Fitting a minibinder to a mixed polar and hydrophobic surface

A protein surface that mixes exposed hydrophobic groups with long polar side chains poses a chemical problem: a binder has to cover the former without stripping the latter of water and offering nothing in return. The site studied here, on a serine aminopeptidase S33 domain-containing protein, was of this kind, with a helical stretch bearing arginine, lysine and glutamine beside a strand bearing valine and phenylalanine.

Target sequence: MLWSPKLERQAIPVLPDIRIDADIAKLSWAENYSAYYGIDFRREYSGLRHLIGGFDSAGERIAMQVFLLPNAHSTAFVYHGYYDHVGLFDNVINYFLKHGYSVVAYDMPGHGLSSGEAAAIDDFMRYRQVLNDAFTVVANFGLPARRVGLAQSTGCAVLMSHLLSGGEGDFDRVVLMAPLLKPCDWWWGKPAHAVLKYFIHSLPRKFADNSDDQAFLEFLRERDPLQARTLPVSWVGALKKWQPWFLKQAPVNSSVLILQGDADETVEWRYNLPRIKQKFPNAKVVFVPGARHHLAKESEAYREQLWQACDDYL

Starting minibinder, 66 residues: MEFKEVEKTEEIAKEADEAFAELEKTGKPSKFTFVGKDEETDDDVLMEYLVKRDKDGNKTLYRRQL

The two are predicted to dock like this:
């Protein structure tokens, strides 16, 4: 199969198992995919191995990528947001590689190269099952024992759920970018779901202006074949079910850095951040003035502030 | 909202003391956050604290509601 920007997501073949020798150099489509999204870092980092493959979890085939850096001092686990995938996380992956981390990242169910109905999930606990299974999959890859997690938006909901469910010992440091609890406009979205779930399966997706990087916004809209074009009603229901679970959890003492743009109009951060900090009372909150929601693909000036905060914390 | 000068309370003492120490170490303003209550709604809100030297050189604590 040749990678193409017009490829339909359902035409992506089932990936062979992720293995320590599953280098993208063995698969021309994987090299083309990596080049297309700007995540082929082998020329920038001497001896870097870029692995790609799948594993079964939560009823789906999950696409995982591992960036094995020689002599890495730590391992970074990266968790993308809703409508994202690993291919959009070039800036985050590069940050970690530059600082001596090997990187583990996977596409959530219904995203990127993973199976499942595009952008759909029926229970956020299935996202957490995938997170747990990913640890098992890479357990014998010889990765450094010091672990950090970095998540964006919905990825934060997954990572926070893990930490609150006895997983705090799995990470030495955690970075949450624009964490999701309540999205903006939820006052009408929640009652709308209660009615619409009986009549429709999905809504057309509205692409938000969630970054100052106009080239990124254009790429998402016009040139990313992995972008879902719908909002499944099931996902809204899963979020609605997850929120009270999150609010009931006992606090944990995990070390957490929260990065938040104050121009974010996707998540209700004024409502969310106090409630998140109650669950992670040791969390440090750092704002990025003027930044919008998609911090991983924000403009360079905003990203420099993110990296400075990460340098100070990690 | 605008930062207003406040006194250190027992509730925030640990975080405030760390912020004052950071100011002394680096010479740069230091910030931290703390969960507080909105006076009108009693809802949980995030307070942002700022520690810096005022125009007379005194180490001073400020707060705003986010």
């Amino acid at each position: 199969m040749l990678w193409s920007p017009k490829l339909e997501r359902q035409a992506i073949p089932v990936l062979p198992d992720i293995r320590i020798d599953a280098d993208i150099a063995k698969l021309s489509w994987a090299e083309n995919y990596s080049a297309y999204y700007g995540i082929d870092f082998r020329r920038e980092y001497s001896g870097l191995r870029h692995l790609i493959g799948g594993f079964d979890s939560a009823g789906e085939r999950i696409a995982m990528q591992v960036f094995l850096l020689p002599n890495a001092h730590s391992t970074a686990f990266v968790y993308h947001g809703y409508y994202d995938h690993v291919g959009l996380f070039d800036n985050v992956i590069n940050y970690f590689l530059k600082h001596g981390y090997s990187v583990v990242a996977y596409d959530m169910p219904g995203h990127g190269l993973s199976s499942g109905e595009a952008a759909a999930i029926d229970d956020f606990m299935r996202y957490r099952q995938v997170l747990n299974d990913a640890f098992t999959v890479v357990a014998n890859f010889g990765l450094p024992a010091r672990r950090v997690g970095l998540a964006q938006s919905t990825g934060c909901a997954v990572l926070m759920s893990h930490l609150l469910s006895g997983g705090e010992g799995d990470f030495d440091r955690v970075v949450l970018m624009a964490p999701l609890l309540k999205p903006c406009d939820w006052w009408w979205g929640k009652p709308a779901h209660a009615v619409l779930k009986y009549f429709i399966h999905s809504l057309p997706r509205k692409f938000a202006d969630n970054s100052d990087d106009q080239a990124f916004l254009e790429f998402l809209r016009e040139r990313d074949p992995l972008q879902a074009r719908t909002l499944p009603v099931s996902w809204v229901g899963a979020l609605k079910k997850w929120q009270p679970w999150f609010l009931k959890q006992a606090p944990v003492n995990s070390s957490v850095l929260i990065l938040q743009g104050d121009a974010d109009e996707t998540v209700e951060w004024r409502y969310n951040l106090p409630r998140i900090k109650q669950k992670f009372p040791n969390a440090k909150v750092v704002f990025v003035p003027g930044a919008r929601h998609h911090l991983a693909k924000e403009s360079e000036a905003y990203r420099e502030q993110l990296w400075q905060a990460c340098d100070d914390y990690l | 909202m605008e930062f207003k000068e406040v006194e250190k309370t027992e509730e925030i003492a640990k975080e405030a003391d760390e912020a004052f120490a950071e100011l002394e170490k680096t010479g740069k303003p230091s910030k931290f956050t703390f969960v507080g209550k909105d006076e009108e709604t009693d809802d949980d809100v995030l307070m942002e604290y700022l520690v810096k030297r005022d125009k007379d050189g005194n180490k001073t604590l400020y707060r705003r509601q986010l």

All structures and effects on binding were computed rather than measured. Each candidate was made from, and compared with, the best design so far, called the parent sequence.

In the starting model, the binder's first strand placed T33 against target V285, and V35 against target P274, K277 and Q278. On its second strand, D44 made a backbone hydrogen bond to target R275 and a hydrogen bond to Q278, while L46 lay against target L273, P274, V285 and F287. The binder's terminal loop residue, L66, also touched F287.

The first candidate combined V35T and D44E, and there was reason to expect much weaker binding. No reliable complex was predicted, so the new contacts were unknown. Threonine put a hydroxyl where valine had offered a methyl group to the target helix, and glutamate lengthened a hydrogen-bonding residue. Either could have been costly.

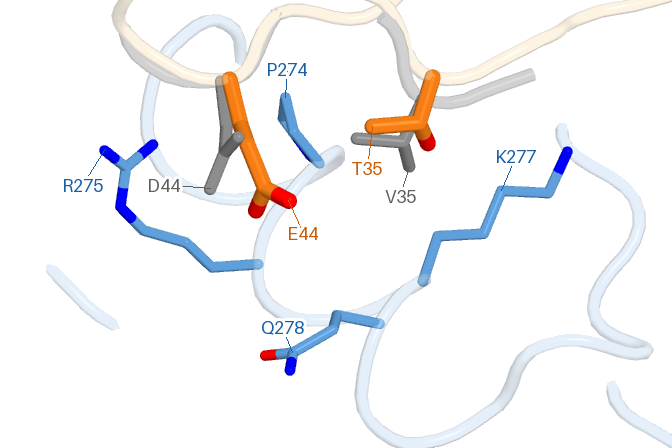
V35T and D44E near target P274, R275, K277 and Q278, with old side chains gray, new ones orange and target residues blue. Throughout, dashed lines are the polar contacts of just the one model drawn; some don't hold up in repeat predictions, and the text doesn't count them.

The binder bearing T33S and D44P outperformed the parent sequence in the prediction. S33 kept the contact with target V285 and added K277. P44 traded aspartate's hydrogen bonds for packing against the same target residues, R275 and Q278. Long polar side chains have hydrocarbon stems that may suit a proline ring, although the credit could not be divided between the substitutions. Both were carried forward in the new parent sequence.

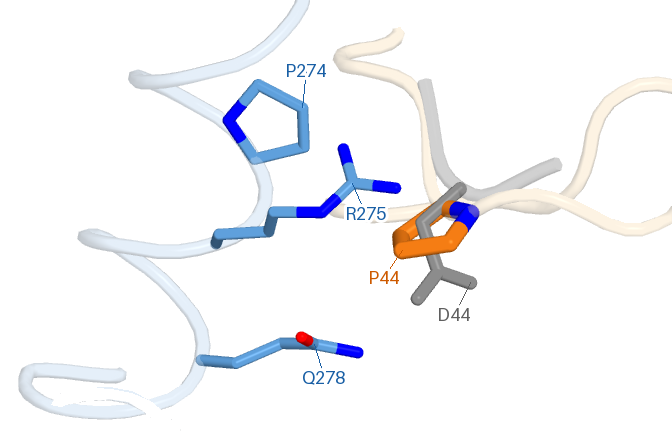
D44P with target P274, R275 and Q278.

In the model, P44Y with V45I appeared to leave the binder far worse at binding. Tyrosine lost target R275 and lay against P274, K277, Q278 and P281, while position 45 still only grazed P274. The binder shifted, gaining some contacts but pulling V35 off target P274 and Q278, and L46 off L273. The large ring may not have fitted the earlier arrangement.

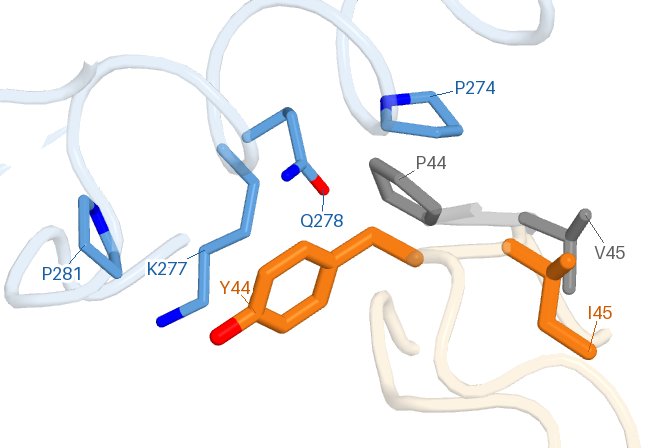
P44Y and V45I with target P274, K277, Q278 and P281, the old binder superimposed on the new pose.

Versus the parent sequence, the candidate with E48Q and L66I was predicted to bind about equally well. Position 48, on the second strand, only brushed target F287 with either side chain. I66 kept F287 and also reached target W269, but the added hydrophobic contact brought no evident net benefit. Neither substitution was kept.

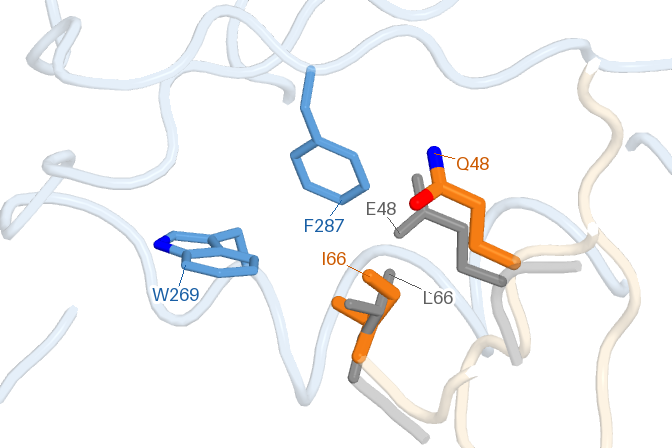
L66I and E48Q with target W269 and F287.

What S33V and F34E did to modelled binding was leave it roughly as it was. V33 kept target V285 and exchanged K277 for F287. E34 formed a salt bridge with K277, which phenylalanine had hardly touched. Meanwhile, binder V35 lost target Q278 and binder L46 lost target V285, so gains and losses may have cancelled. The parent sequence stayed.

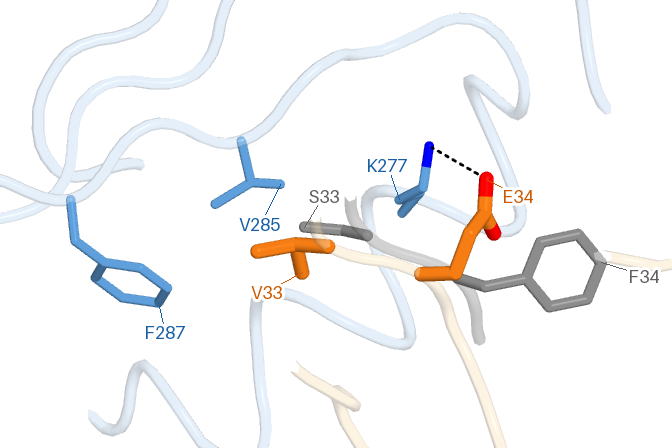
S33V and F34E with target K277, V285 and F287.

For this binder, S33F with L46W greatly hindered predicted binding. F33 touched target F287 in place of K277 and V285, while W46 kept leucine's partners and added target P274 and K277. Two large rings on neighbouring strands may have crowded the interface, since touching more residues need not mean fitting them better.

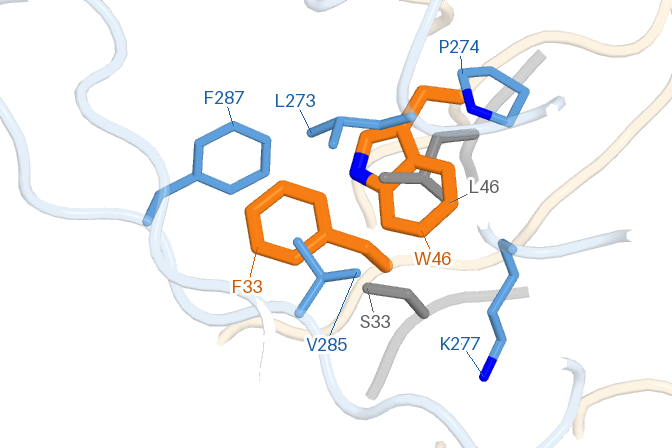
L46W and S33F with target L273, P274, K277, V285 and F287.

Next came V45N and L46R, which were expected to make binding far weaker. The model gave no dependable placement for this candidate. L46 had rested on target L273, V285 and F287, a nonpolar patch that would probably accommodate arginine's charge poorly. Asparagine also favors strands less than valine does and may have contributed.

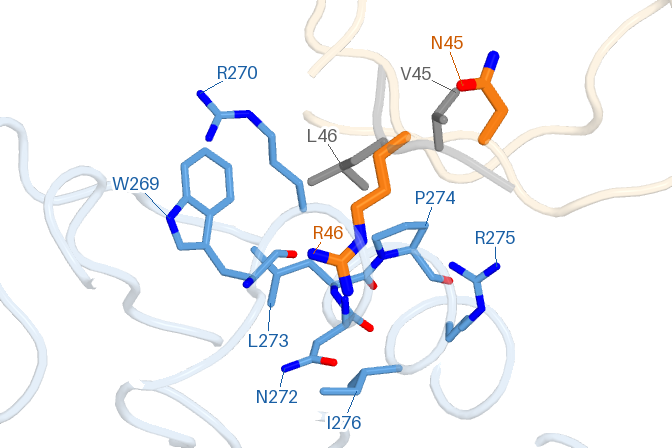
L46R and V45N, superimposed on the earlier design's pose, with nearby target residues including W269, L273 and P274.

The binder bearing V35T and D43E underperformed the parent sequence by a wide computed margin. T35 kept target P274 and Q278 but lost K277. On the second strand, E43 turned a marginal contact with target R275 into a salt bridge. V35T had now appeared in two large setbacks, suggesting that position 35 needed a nonpolar side chain, though it had not been changed alone.

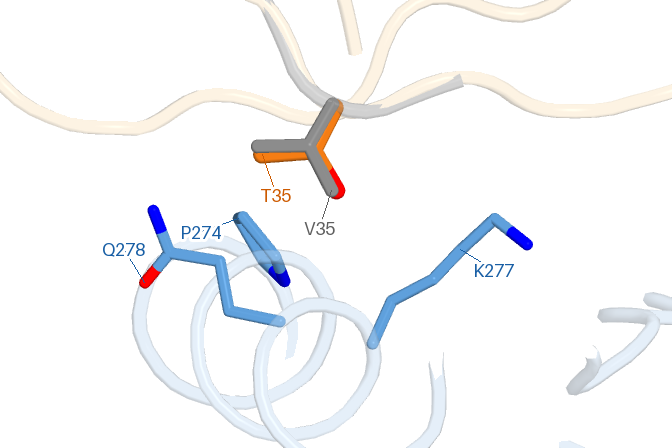
V35T with target P274, K277 and Q278.

In the model, V35Y with P44E appeared to make the binder much poorer at engaging the target. No trustworthy pose emerged. Both compact residues that had rested on the target helix were replaced, one by a bulky ring and the other by a flexible acid, so either change could have spoiled the fit.

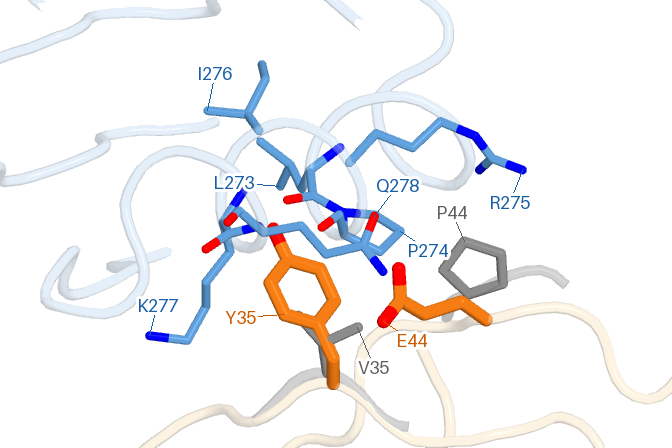
V35Y and P44E, superimposed on the earlier design's pose, with target residues including P274, R275, K277 and Q278.

Compared with the parent sequence, F34Q with V35L gave about the same predicted binding. Position 34 remained at the fringe of target K277. L35 touched target P274 and Q278 but lost K277, just as threonine had. That loss alone therefore seemed an unlikely explanation for the V35T results, and polarity a more plausible one. Neither substitution was retained.

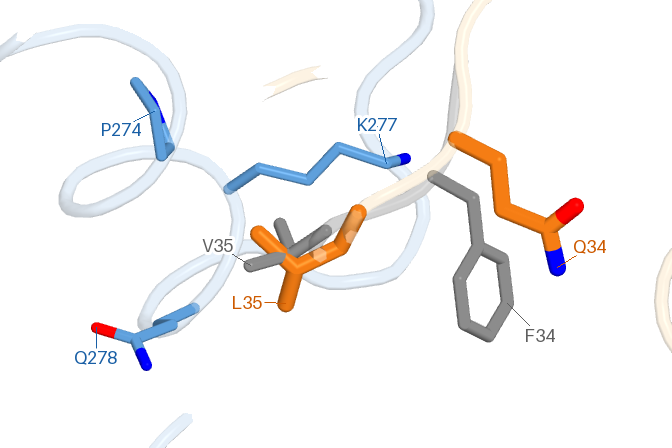
V35L and F34Q with target P274, K277 and Q278.

What F34Y and D43P did to computed binding was weaken it sharply. The complex could not be modelled with confidence, and the original residues had only skimmed target K277 and R275, so contacts did not explain the result. A proline immediately before P44 might have distorted the binder's strand.

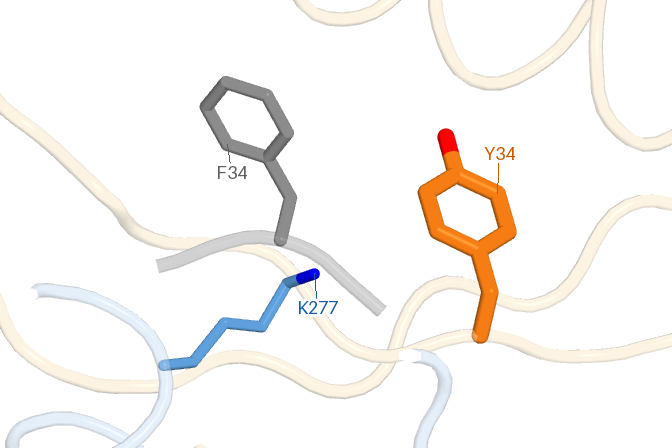
F34Y, superimposed on the earlier design's pose, with target K277.

For this binder, F34G with E48N was predicted to hinder binding severely. G34 remained scarcely in touch with target K277, and N48 lost glutamate's faint contact with target F287. Elsewhere, binder E15 gained a salt bridge to K277, but V35 lost target Q278 and L46 lost target V285. The same losses had been tolerated with S33V and F34E, so the cause may instead have been strands destabilized by glycine and asparagine.

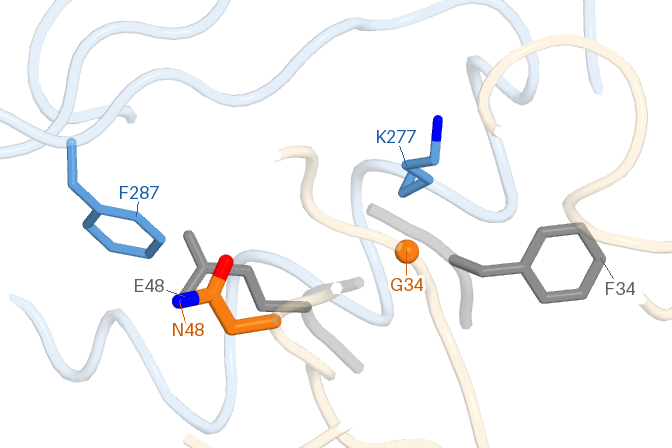
F34G and E48N with target K277 and F287.

With V45A and L66F, there was reason to expect far weaker binding. No credible pose was available to show the new contacts. V45 had barely reached target P274, but alanine could have given the binder's strand less support. Alternatively, the larger residue at position 66 could have fitted poorly against target F287.

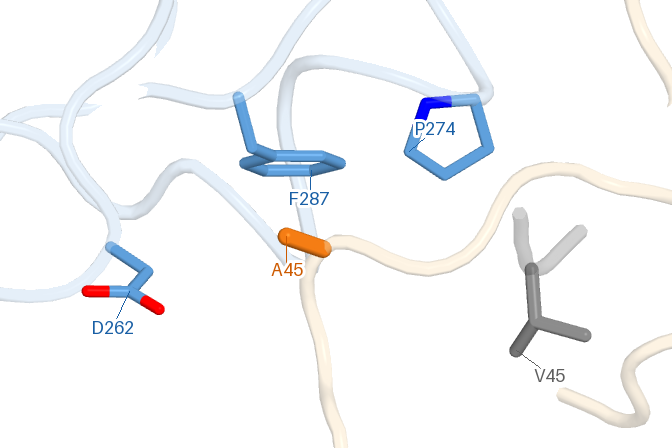
V45A, superimposed on the earlier design's pose, with target D262, P274 and F287.

The binder bearing D42G and L66F was predicted to outperform the parent sequence. Position 42, on the second strand, had no persistent target contact before or after. F66 kept target F287 and added W269, placing its ring against two aromatic partners. That packing plausibly helped, although I66 had reached both without a net gain, and D42G might have acted indirectly. The result also pointed to V45A as the likelier liability in the preceding candidate. D42G and L66F were both kept.

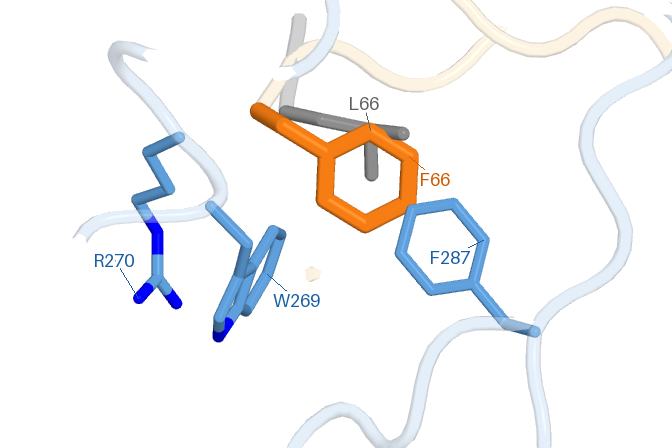
L66F with target W269, R270 and F287.

The best design overall thus carried T33S, D42G, D44P and L66F. Its interface was modelled with confidence, and its predicted binding was far better than that of the starting design.

Final sequence: MEFKEVEKTEEIAKEADEAFAELEKTGKPSKFSFVGKDEETGDPVLMEYLVKRDKDGNKTLYRRQF

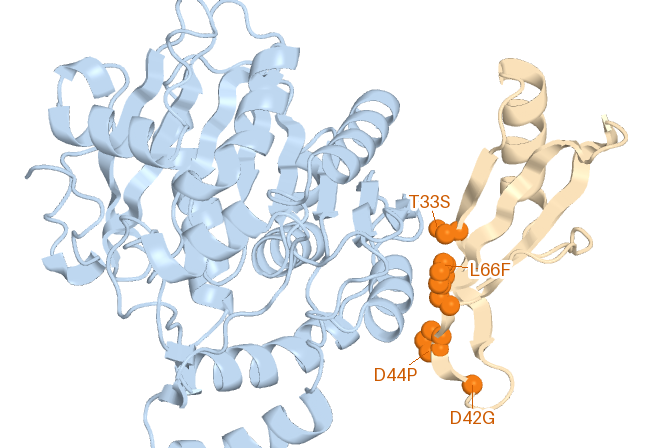
The whole final complex, with the target pale blue, the binder pale orange and side chains that differ from the start as orange spheres.

The predictions favored an interface carried by binder positions 33, 35, 44, 46 and 66. They preferred a small residue at 33, beside target K277 and V285; an aliphatic one at 35, with valine covering target P274, K277 and Q278; and proline at 44, against target R275 and Q278. Leucine suited position 46, among target L273, P274 and F287, and phenylalanine suited position 66, beside target W269 and F287.

Because substitutions came in pairs, the features to avoid were inferred: large rings at 33, 35, 44 or 46, polarity at 35, and charge at 44 or 46. Added salt bridges never came with an overall predicted gain. Every candidate that replaced V45 fared much worse, as did those with glycine at 34 or proline at 43, suggesting that residues which hardly touched the target still mattered for holding the binding strands in shape.